Sequence changes in a nanobody designed against an Alcaligenaceae aldehyde dehydrogenase

Target, aldehyde dehydrogenase from Alcaligenaceae (possibly a single domain): MAIFKVSARDGSVSLVIRARCISCARQIAVQRSPSTEVRLWRDPARSAVTLIENPEQYGYLREGRQGFIERIQHG

Starting nanobody, numbered sequentially along the chain like the target: DVQLVESGGGLVQPGGSLRLSCAASGFTFSIESMGWFRQAPGKEREFIGAIRASDDKTYYAVSEKGRFTISRDNSKNTLYLQMNSLRPEDTAVYYCAALVYSRDYRGDSYTRYWGQGTLVTVSS

Co-folded model of the target and the binder:
């Protein structure tokens, strides 16, 4: 498993997700977010998926079930 | 669903030591990890370290390794933070947190629960 940060490119919100792959992380983002955000999380032009290197140093464990971990609202 | 209560904060001189405690109650069975965060005035909340519930393996932020130690009691319901060689920049509100697993019709997810915080002031 890996820890992904799924971020709106406008800087408004980020999600932290444990998943096997980038497309898996986007699916979880859609499933756990309001329906108004489906297009945001599915569209690479509007959101980016990045790998968190050494996520344990930020309190995120790679071992565990796939799933939504947290939503970080900016501003 | 999970309640966390920190204690042990207070005033300590530079170079001193302090041990914080966090008592967990409620549905503690589903806790995946427990950890400590802190927030200094005017700064964002900062991760210190955590302990994995299944095997007590500990993880620390790089900047805090060596001075702070996380442990749990035998019941696994009380989390500790031992802080040594304290400096004025360690002044902050210290928060206990628990990452709790849940599952519903939308799949698996986690919720982070927070304690009320305990103030640590490092000053002469």
């Amino acid at each position: 498993m890996a820890i992904f940060k799924v971020s709106a490119r406008d800087g408004s919100v980020s999600l932290v997700i444990r998943a096997r792959c980038i497309s898996c992380a986007r699916q979880i983002a859609v499933q756990r977010s309001p329906s108004t955000e489906v297009r945001l999380w599915r569209d690479p032009a509007r959101s980016a998926v990045t790998l968190i290197e050494n996520p344990e140093q930020y309190g995120y464990l790679r071992e565990g079930r796939q799933g939504f971990i947290e939503r970080i609202q900016h501003g | 669903d999970v309640q966390l209560v920190e204690s042990g904060g207070g005033l300590v001189q530079p170079g001193g030591s302090l041990r914080l405690s966090c008592a967990a109650s409620g549905f503690t069975f589903s806790i995946e990890s427990m950890g400590w965060f802190r927030q200094a005035p005017g700064k964002e909340r900062e991760f210190i370290g955590a302990i994995r519930a299944s095997d007590d393996k500990t993880y620390y932020a790089v900047s805090e390794k060596g001075r702070f130690t996380i442990s749990r009691d035998n019941s696994k319901n009380t989390l500790y933070l031992q802080m040594n060689s304290l400096r004025p920049e360690d002044t902050a509100v210290y928060y206990c947190a628990a990452l709790v697993y849940s599952r519903d019709y939308r799949g698996d997810s986690y919720t982070r629960y927070w304690g009320q915080g305990t103030l640590v002031t490092v000053s002469s």

All structures and binding outcomes described here were computed rather than measured.

Design 1. In terms of binding the target, Y to Q at position 110 was predicted to make the binder far inferior to the starting design, which remained the working design. In CDR3, Y110 had hydrogen-bonded to target R18 and the R65 backbone, paired its main chain with F68 and rested against I69. The variant could not be placed reliably. Glutamine can form hydrogen bonds but presumably lacked the ring's reach and packing surface.

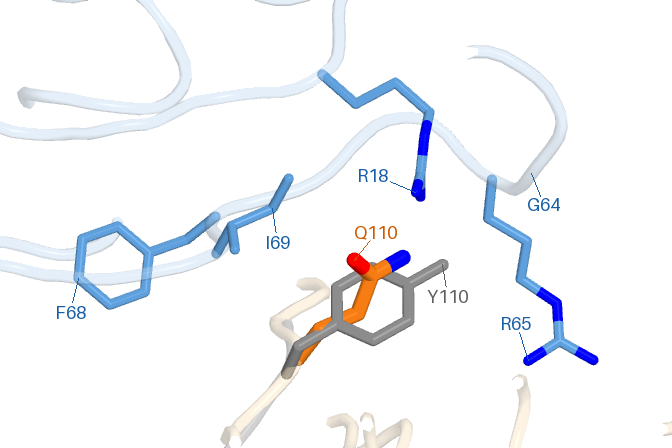
Y to Q at position 110, with the old side chain in gray, the new in orange and target R18, R65, F68 and I69 in blue. Dashes in these pictures mark polar contacts in a single prediction; the text counts only contacts that most of the models share.

Design 2. What R to G at position 106, S to T at 109 and Y to F at 110 did together was reduce predicted binding. Binder R106 had lain against target R32, and S109 had hydrogen-bonded to it. No dependable complex emerged. Loss of the binder's Y110 hydroxyl was a plausible cause, but could not be separated from the other changes.

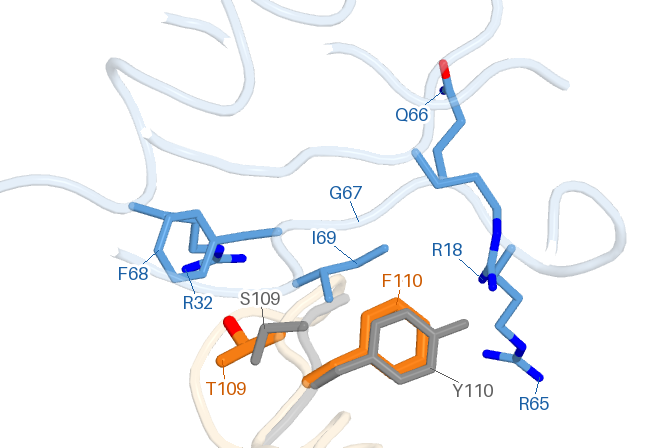
Y to F at position 110 and S to T at 109, with target R18, R32, R65 and F68.

Design 3. Once Y to F at position 59, D to S at 108 and Y to N at 110 were introduced, the binder was predicted to bind far more loosely. In CDR2, Y59 had contacted target E56 and L61, whereas binder D108 had only grazed the target. The new binding mode was uncertain, although design 1 suggested that a small amide at 110 could suffice to explain the loss.

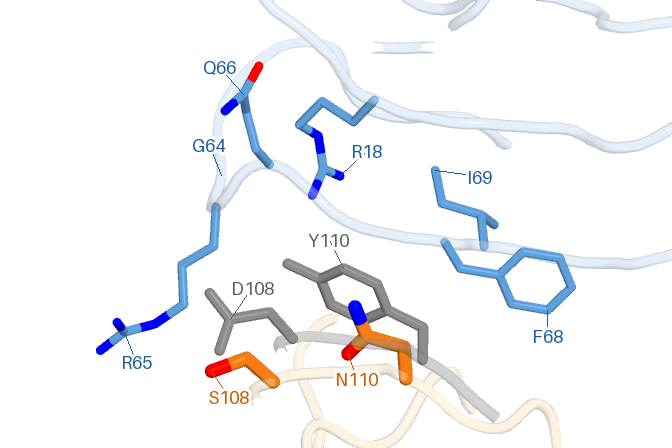
Y to N at position 110 and D to S at 108, superposed on the earlier design's pose, with target R18, R65 and F68.

Design 4. The change of S to Y at position 109 seemed to help predicted binding, and this became the working design. Serine had hydrogen-bonded to target R32 and touched F68, while tyrosine simply lay against R32. An aromatic ring offers a broad surface to an arginine, which may have outweighed the lost hydrogen bond.

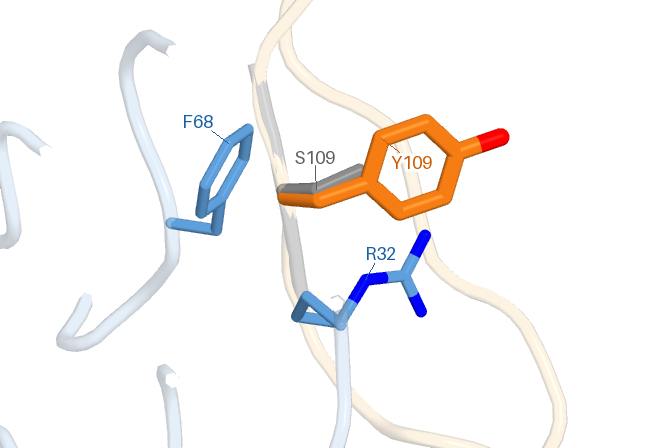
S to Y at position 109, with target R32 and F68.

Design 5. D to Y at position 104, R to S at 106 and Y to W at 110 gave what was expected to be a far poorer binder than the working design. The changes removed the acid that had paired with target R32, a second R32 contact and the hydroxyl at binder position 110. Without a trustworthy model of the complex, their shares in the loss were unresolved.

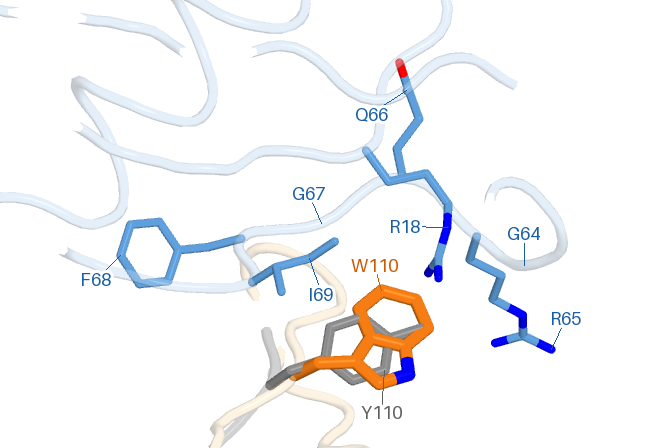
Y to W at position 110, with target R18, R65, F68 and I69.

Design 6. As for D to N at position 108, the binder was predicted to bind much like the working design, and the change was not kept. Both residues contacted target R65, but N108 added a hydrogen bond to the Q66 backbone and a main-chain bond with F68. These brought no evident gain, perhaps because a negative charge beside the arginine was given up.

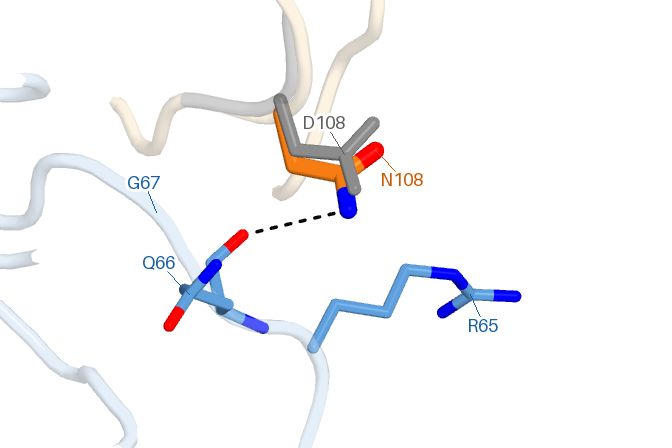
D to N at position 108, with target R65, Q66 and G67.

Design 7. For target binding, Y to M at position 59 made the binder inferior to the working design in the predictions. Methionine still contacted target E56 and L61. Elsewhere, binder Y110 gained target G67, but binder R52 and L99 lost target L61 and I69, respectively. A flexible chain may have supported this patch less well than a rigid ring.

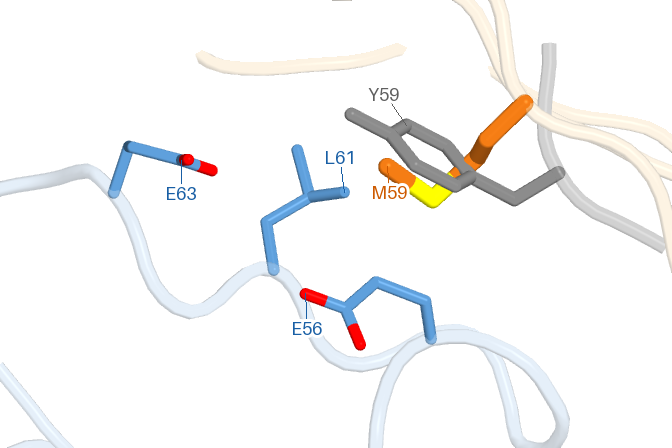
Y to M at position 59, with target E56, L61 and E63.

Design 8. The effect of R to V at position 52 was to reduce modelled binding. This CDR2 arginine had formed a salt bridge with target E63 and leaned on L61. Valine scarcely reached L61, and binder L99 lost target I69. The missing charge pair and shorter reach probably accounted for the decline in this background.

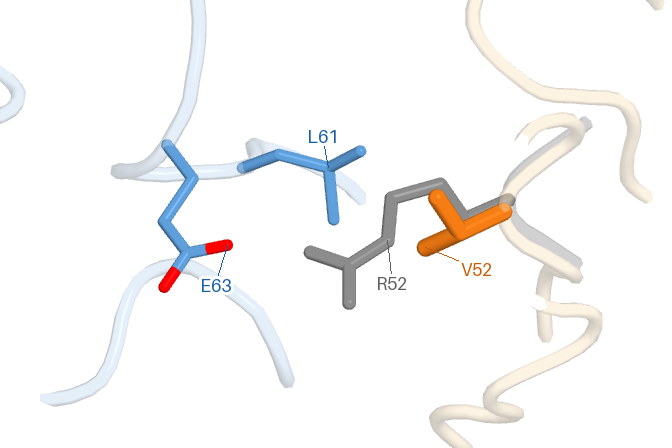
R to V at position 52, with target L61 and E63.

Design 9. With Y to R at position 59, Y to Q at 101 and D to Y at 108 in place, the binder was predicted to bind much more loosely. R59 formed salt bridges with target E56 and E63, and binder Y108 contacted target R65 and the F68 backbone. However, Q101 largely lost the tyrosine's contact with target R65, and binder V62 and L99 lost their packing. The new charge pairs apparently could not compensate.

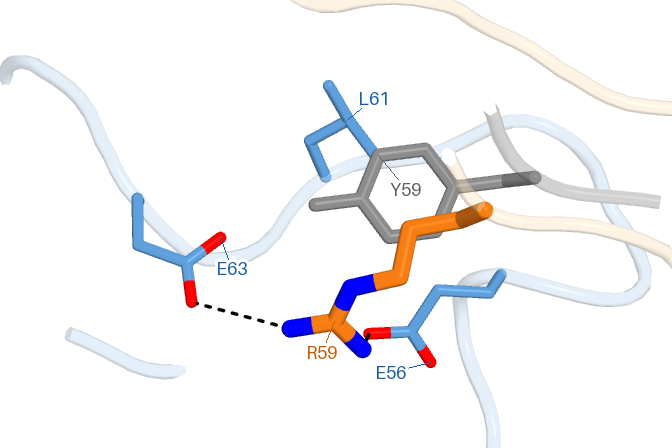
Y to R at position 59, with target E56, L61 and E63.

Design 10. The combination of R to V at position 52, Y to F at 101 and D to N at 108 appeared to help computed binding, and became the working design. V52 now rested on target L61, F101 kept a ring against target R65, and N108 bonded to the backbone of target Q66 and F68. The salt bridges to target E63 and E70 were lost, as was binder L99's packing. Since valine alone had hurt and asparagine alone had been neutral, either phenylalanine or the changes acting together presumably supplied the gain.

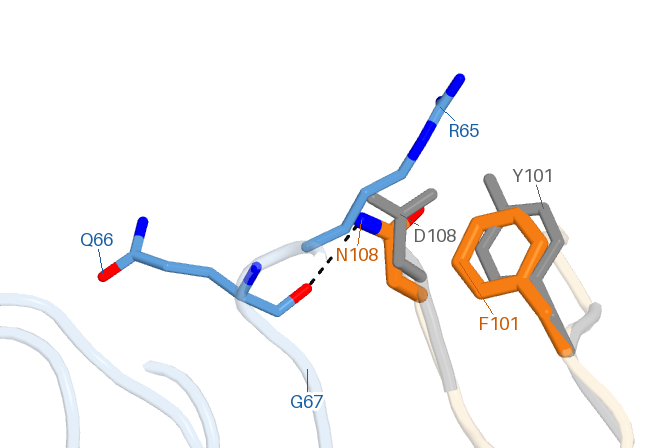
D to N at position 108 and Y to F at 101, with target R65, Q66 and G67.

Design 11. Y to I at position 59, F to E at 101 and R to W at 103 yielded a far poorer predicted binder than the working design. I59 only brushed target E56, and E101 and W103 hardly met target R65, despite the more favorable charge. New contacts arose elsewhere, including a salt bridge from binder K57 to target E63, but V52 lost target L61 and N108 lost target F68. Removing the rings at 59 and 101 may have shifted the binder.

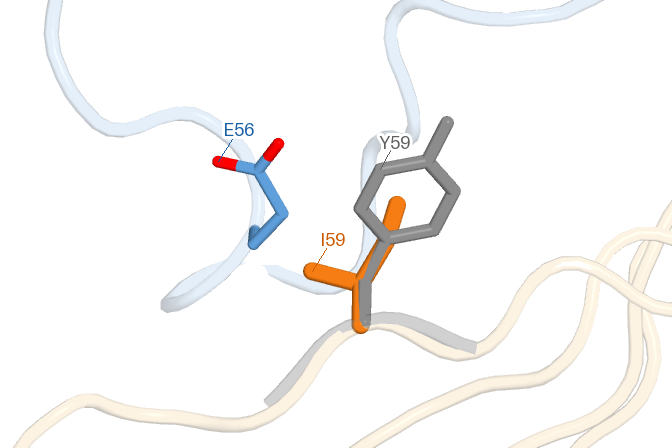
Y to I at position 59, with the old binder superposed on the new pose beside target E56.

Design 12. Regarding Y to L at position 110, the binder was expected to bind far more loosely. Leucine preserved the main-chain bond with target F68 and the packing on I69, but not the hydrogen bonds to R18 and the R65 backbone. This single change suggested that hydrophobic bulk was insufficient without the tyrosine's polar tip.

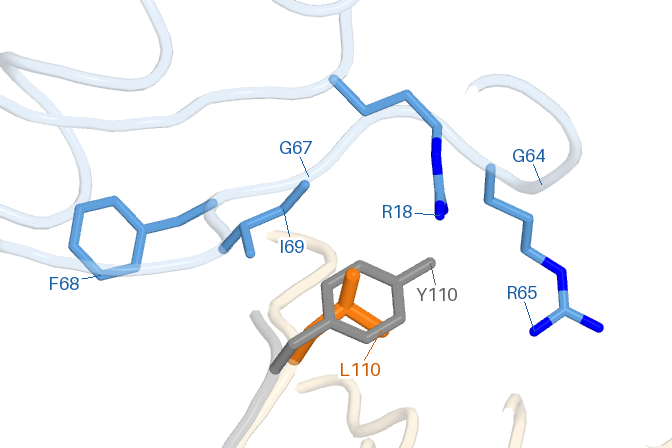
Y to L at position 110, with target R18, R65, F68 and I69.

Design 13. In terms of predicted binding, A to W at position 53 made the binder superior to the working design, which it replaced. Neither residue contacted the target consistently. Nearby, binder Y59 gained a hydrogen bond to target E63, and V52 moved from target L61 to E63. In the framework, F47 gained target E56 while V62 lost target Q57. The benefit may have come indirectly through CDR2, though the contacts did not establish how.

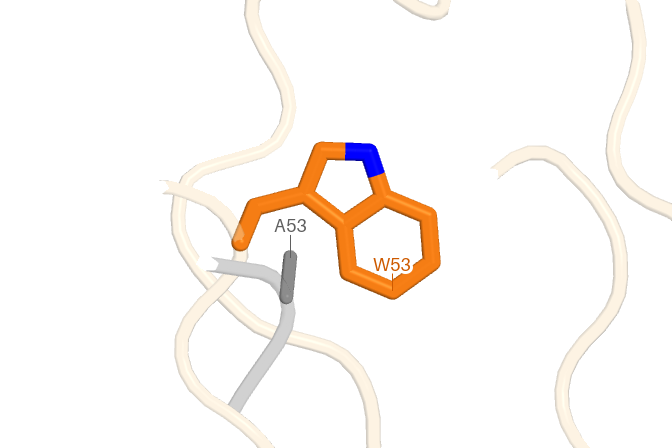
A to W at position 53, with no target residue near enough to be drawn.

Design 14. What V to R at position 52, N to D at 108 and T to P at 111 did was sharply reduce predicted binding. R52 regained its salt bridge with target E63, but D108 lacked the bond to target Q66, and binder F47 and Y59 lost their newest contacts. Position 111 had no steady contact before or after. Proline may have distorted the strand beside binder Y110, but was not tested alone.

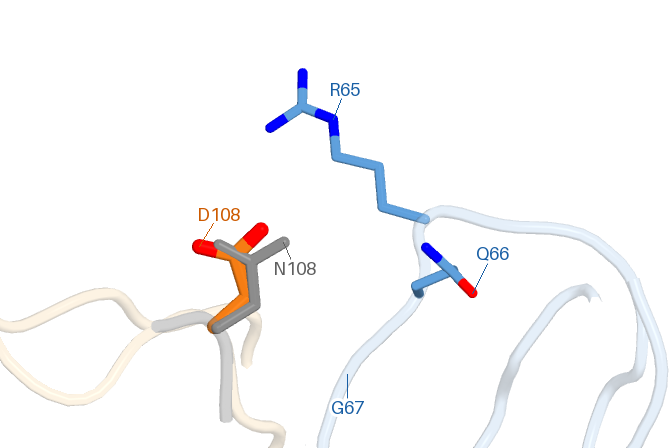
N to D at position 108, with target R65, Q66 and G67.

Design 15. Once Y to H at position 59, G to N at 107 and Y to W at 109 were made, modelled binding was far looser. Binder Y59 had engaged target E56, L61 and E63, while Y109 had lain against target R32 and G107 had skirted it. No reliable placement was obtained, so altered ring sizes and lost glycine flexibility both remained possible causes.

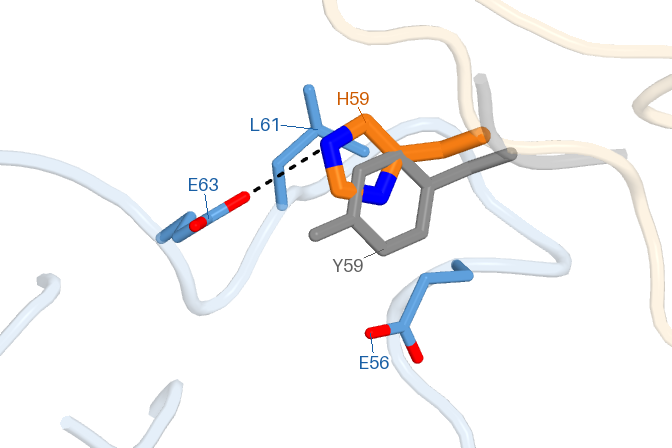
Y to H at position 59, with target E56, L61 and E63.

Design 16. The changes of R to G at position 106, N to D at 108 and Y to F at 110 seemed to hurt predicted binding greatly. G106 lost the arginine's hydrogen bonds to the backbone of target Q31 and R32, and D108 lost the bond to target Q66. F110 remained well packed but no longer hydrogen-bonded to target R18 or R65. Packing apparently could not replace these polar contacts, although no single loss was isolated.

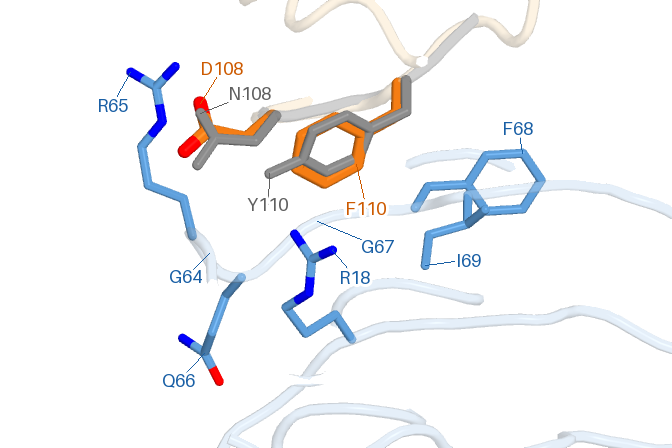
Y to F at position 110 and N to D at 108, with target R18, R65, Q66 and F68.

Design 17. V to Q at position 52, F to V at 101 and D to W at 104 produced what was computed to be a much poorer binder than the working design. The former residues had respectively touched target E63, covered R65 and formed a salt bridge with R32. The complex could not be modelled with confidence, but weakened contact with both target arginines was a reasonable inference.

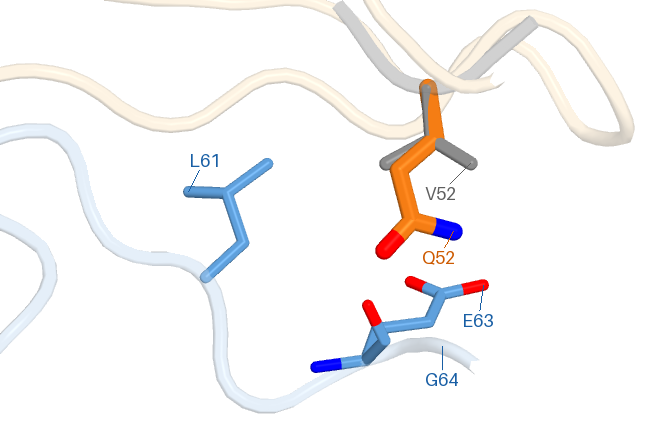
V to Q at position 52, superposed on the earlier design's pose, with target L61, E63 and G64.

Design 13 was the best overall, with a confidently modelled interface and far better predicted binding than the start. It carried R to V at position 52, A to W at 53, Y to F at 101, D to N at 108 and S to Y at 109.

Final sequence: DVQLVESGGGLVQPGGSLRLSCAASGFTFSIESMGWFRQAPGKEREFIGAIVWSDDKTYYAVSEKGRFTISRDNSKNTLYLQMNSLRPEDTAVYYCAALVFSRDYRGNYYTRYWGQGTLVTVSS

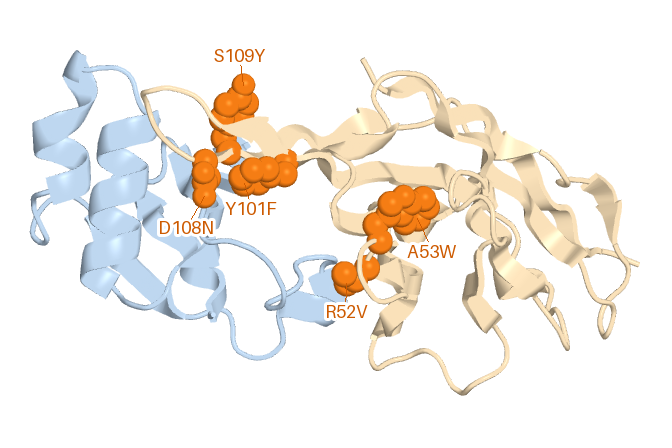
The final complex, with the target in pale blue, the binder in pale orange and side chains differing from the start as orange spheres.

The predictions favored, above all, a CDR3 running along target residues 65 to 69, with tyrosine at binder position 110 to combine packing with hydrogen bonds to target R18 and the R65 backbone. They also favored tyrosine at 109 against target R32. Binder D104 and R106 flanked that arginine, and an aromatic ring at 101 covered target R65, although these positions were changed only in combination. Asparagine at 108 bonded to the target backbone but gave no gain alone.

Outside CDR3, the favored interface paired binder E32 with target R18 and placed binder F47 and Y59 over target residues 56 to 63. Tryptophan was preferred to alanine at binder position 53, while valine at 52 was favored only alongside F101 and N108. The predictions argued against replacing binder Y110 or Y59 and, less directly, against non-aromatic residues at 101, loss of D104 or R106, and proline at 111. Designs that gained salt bridges while giving up ring packing or hydrogen bonds to the target backbone were consistently predicted to bind worse.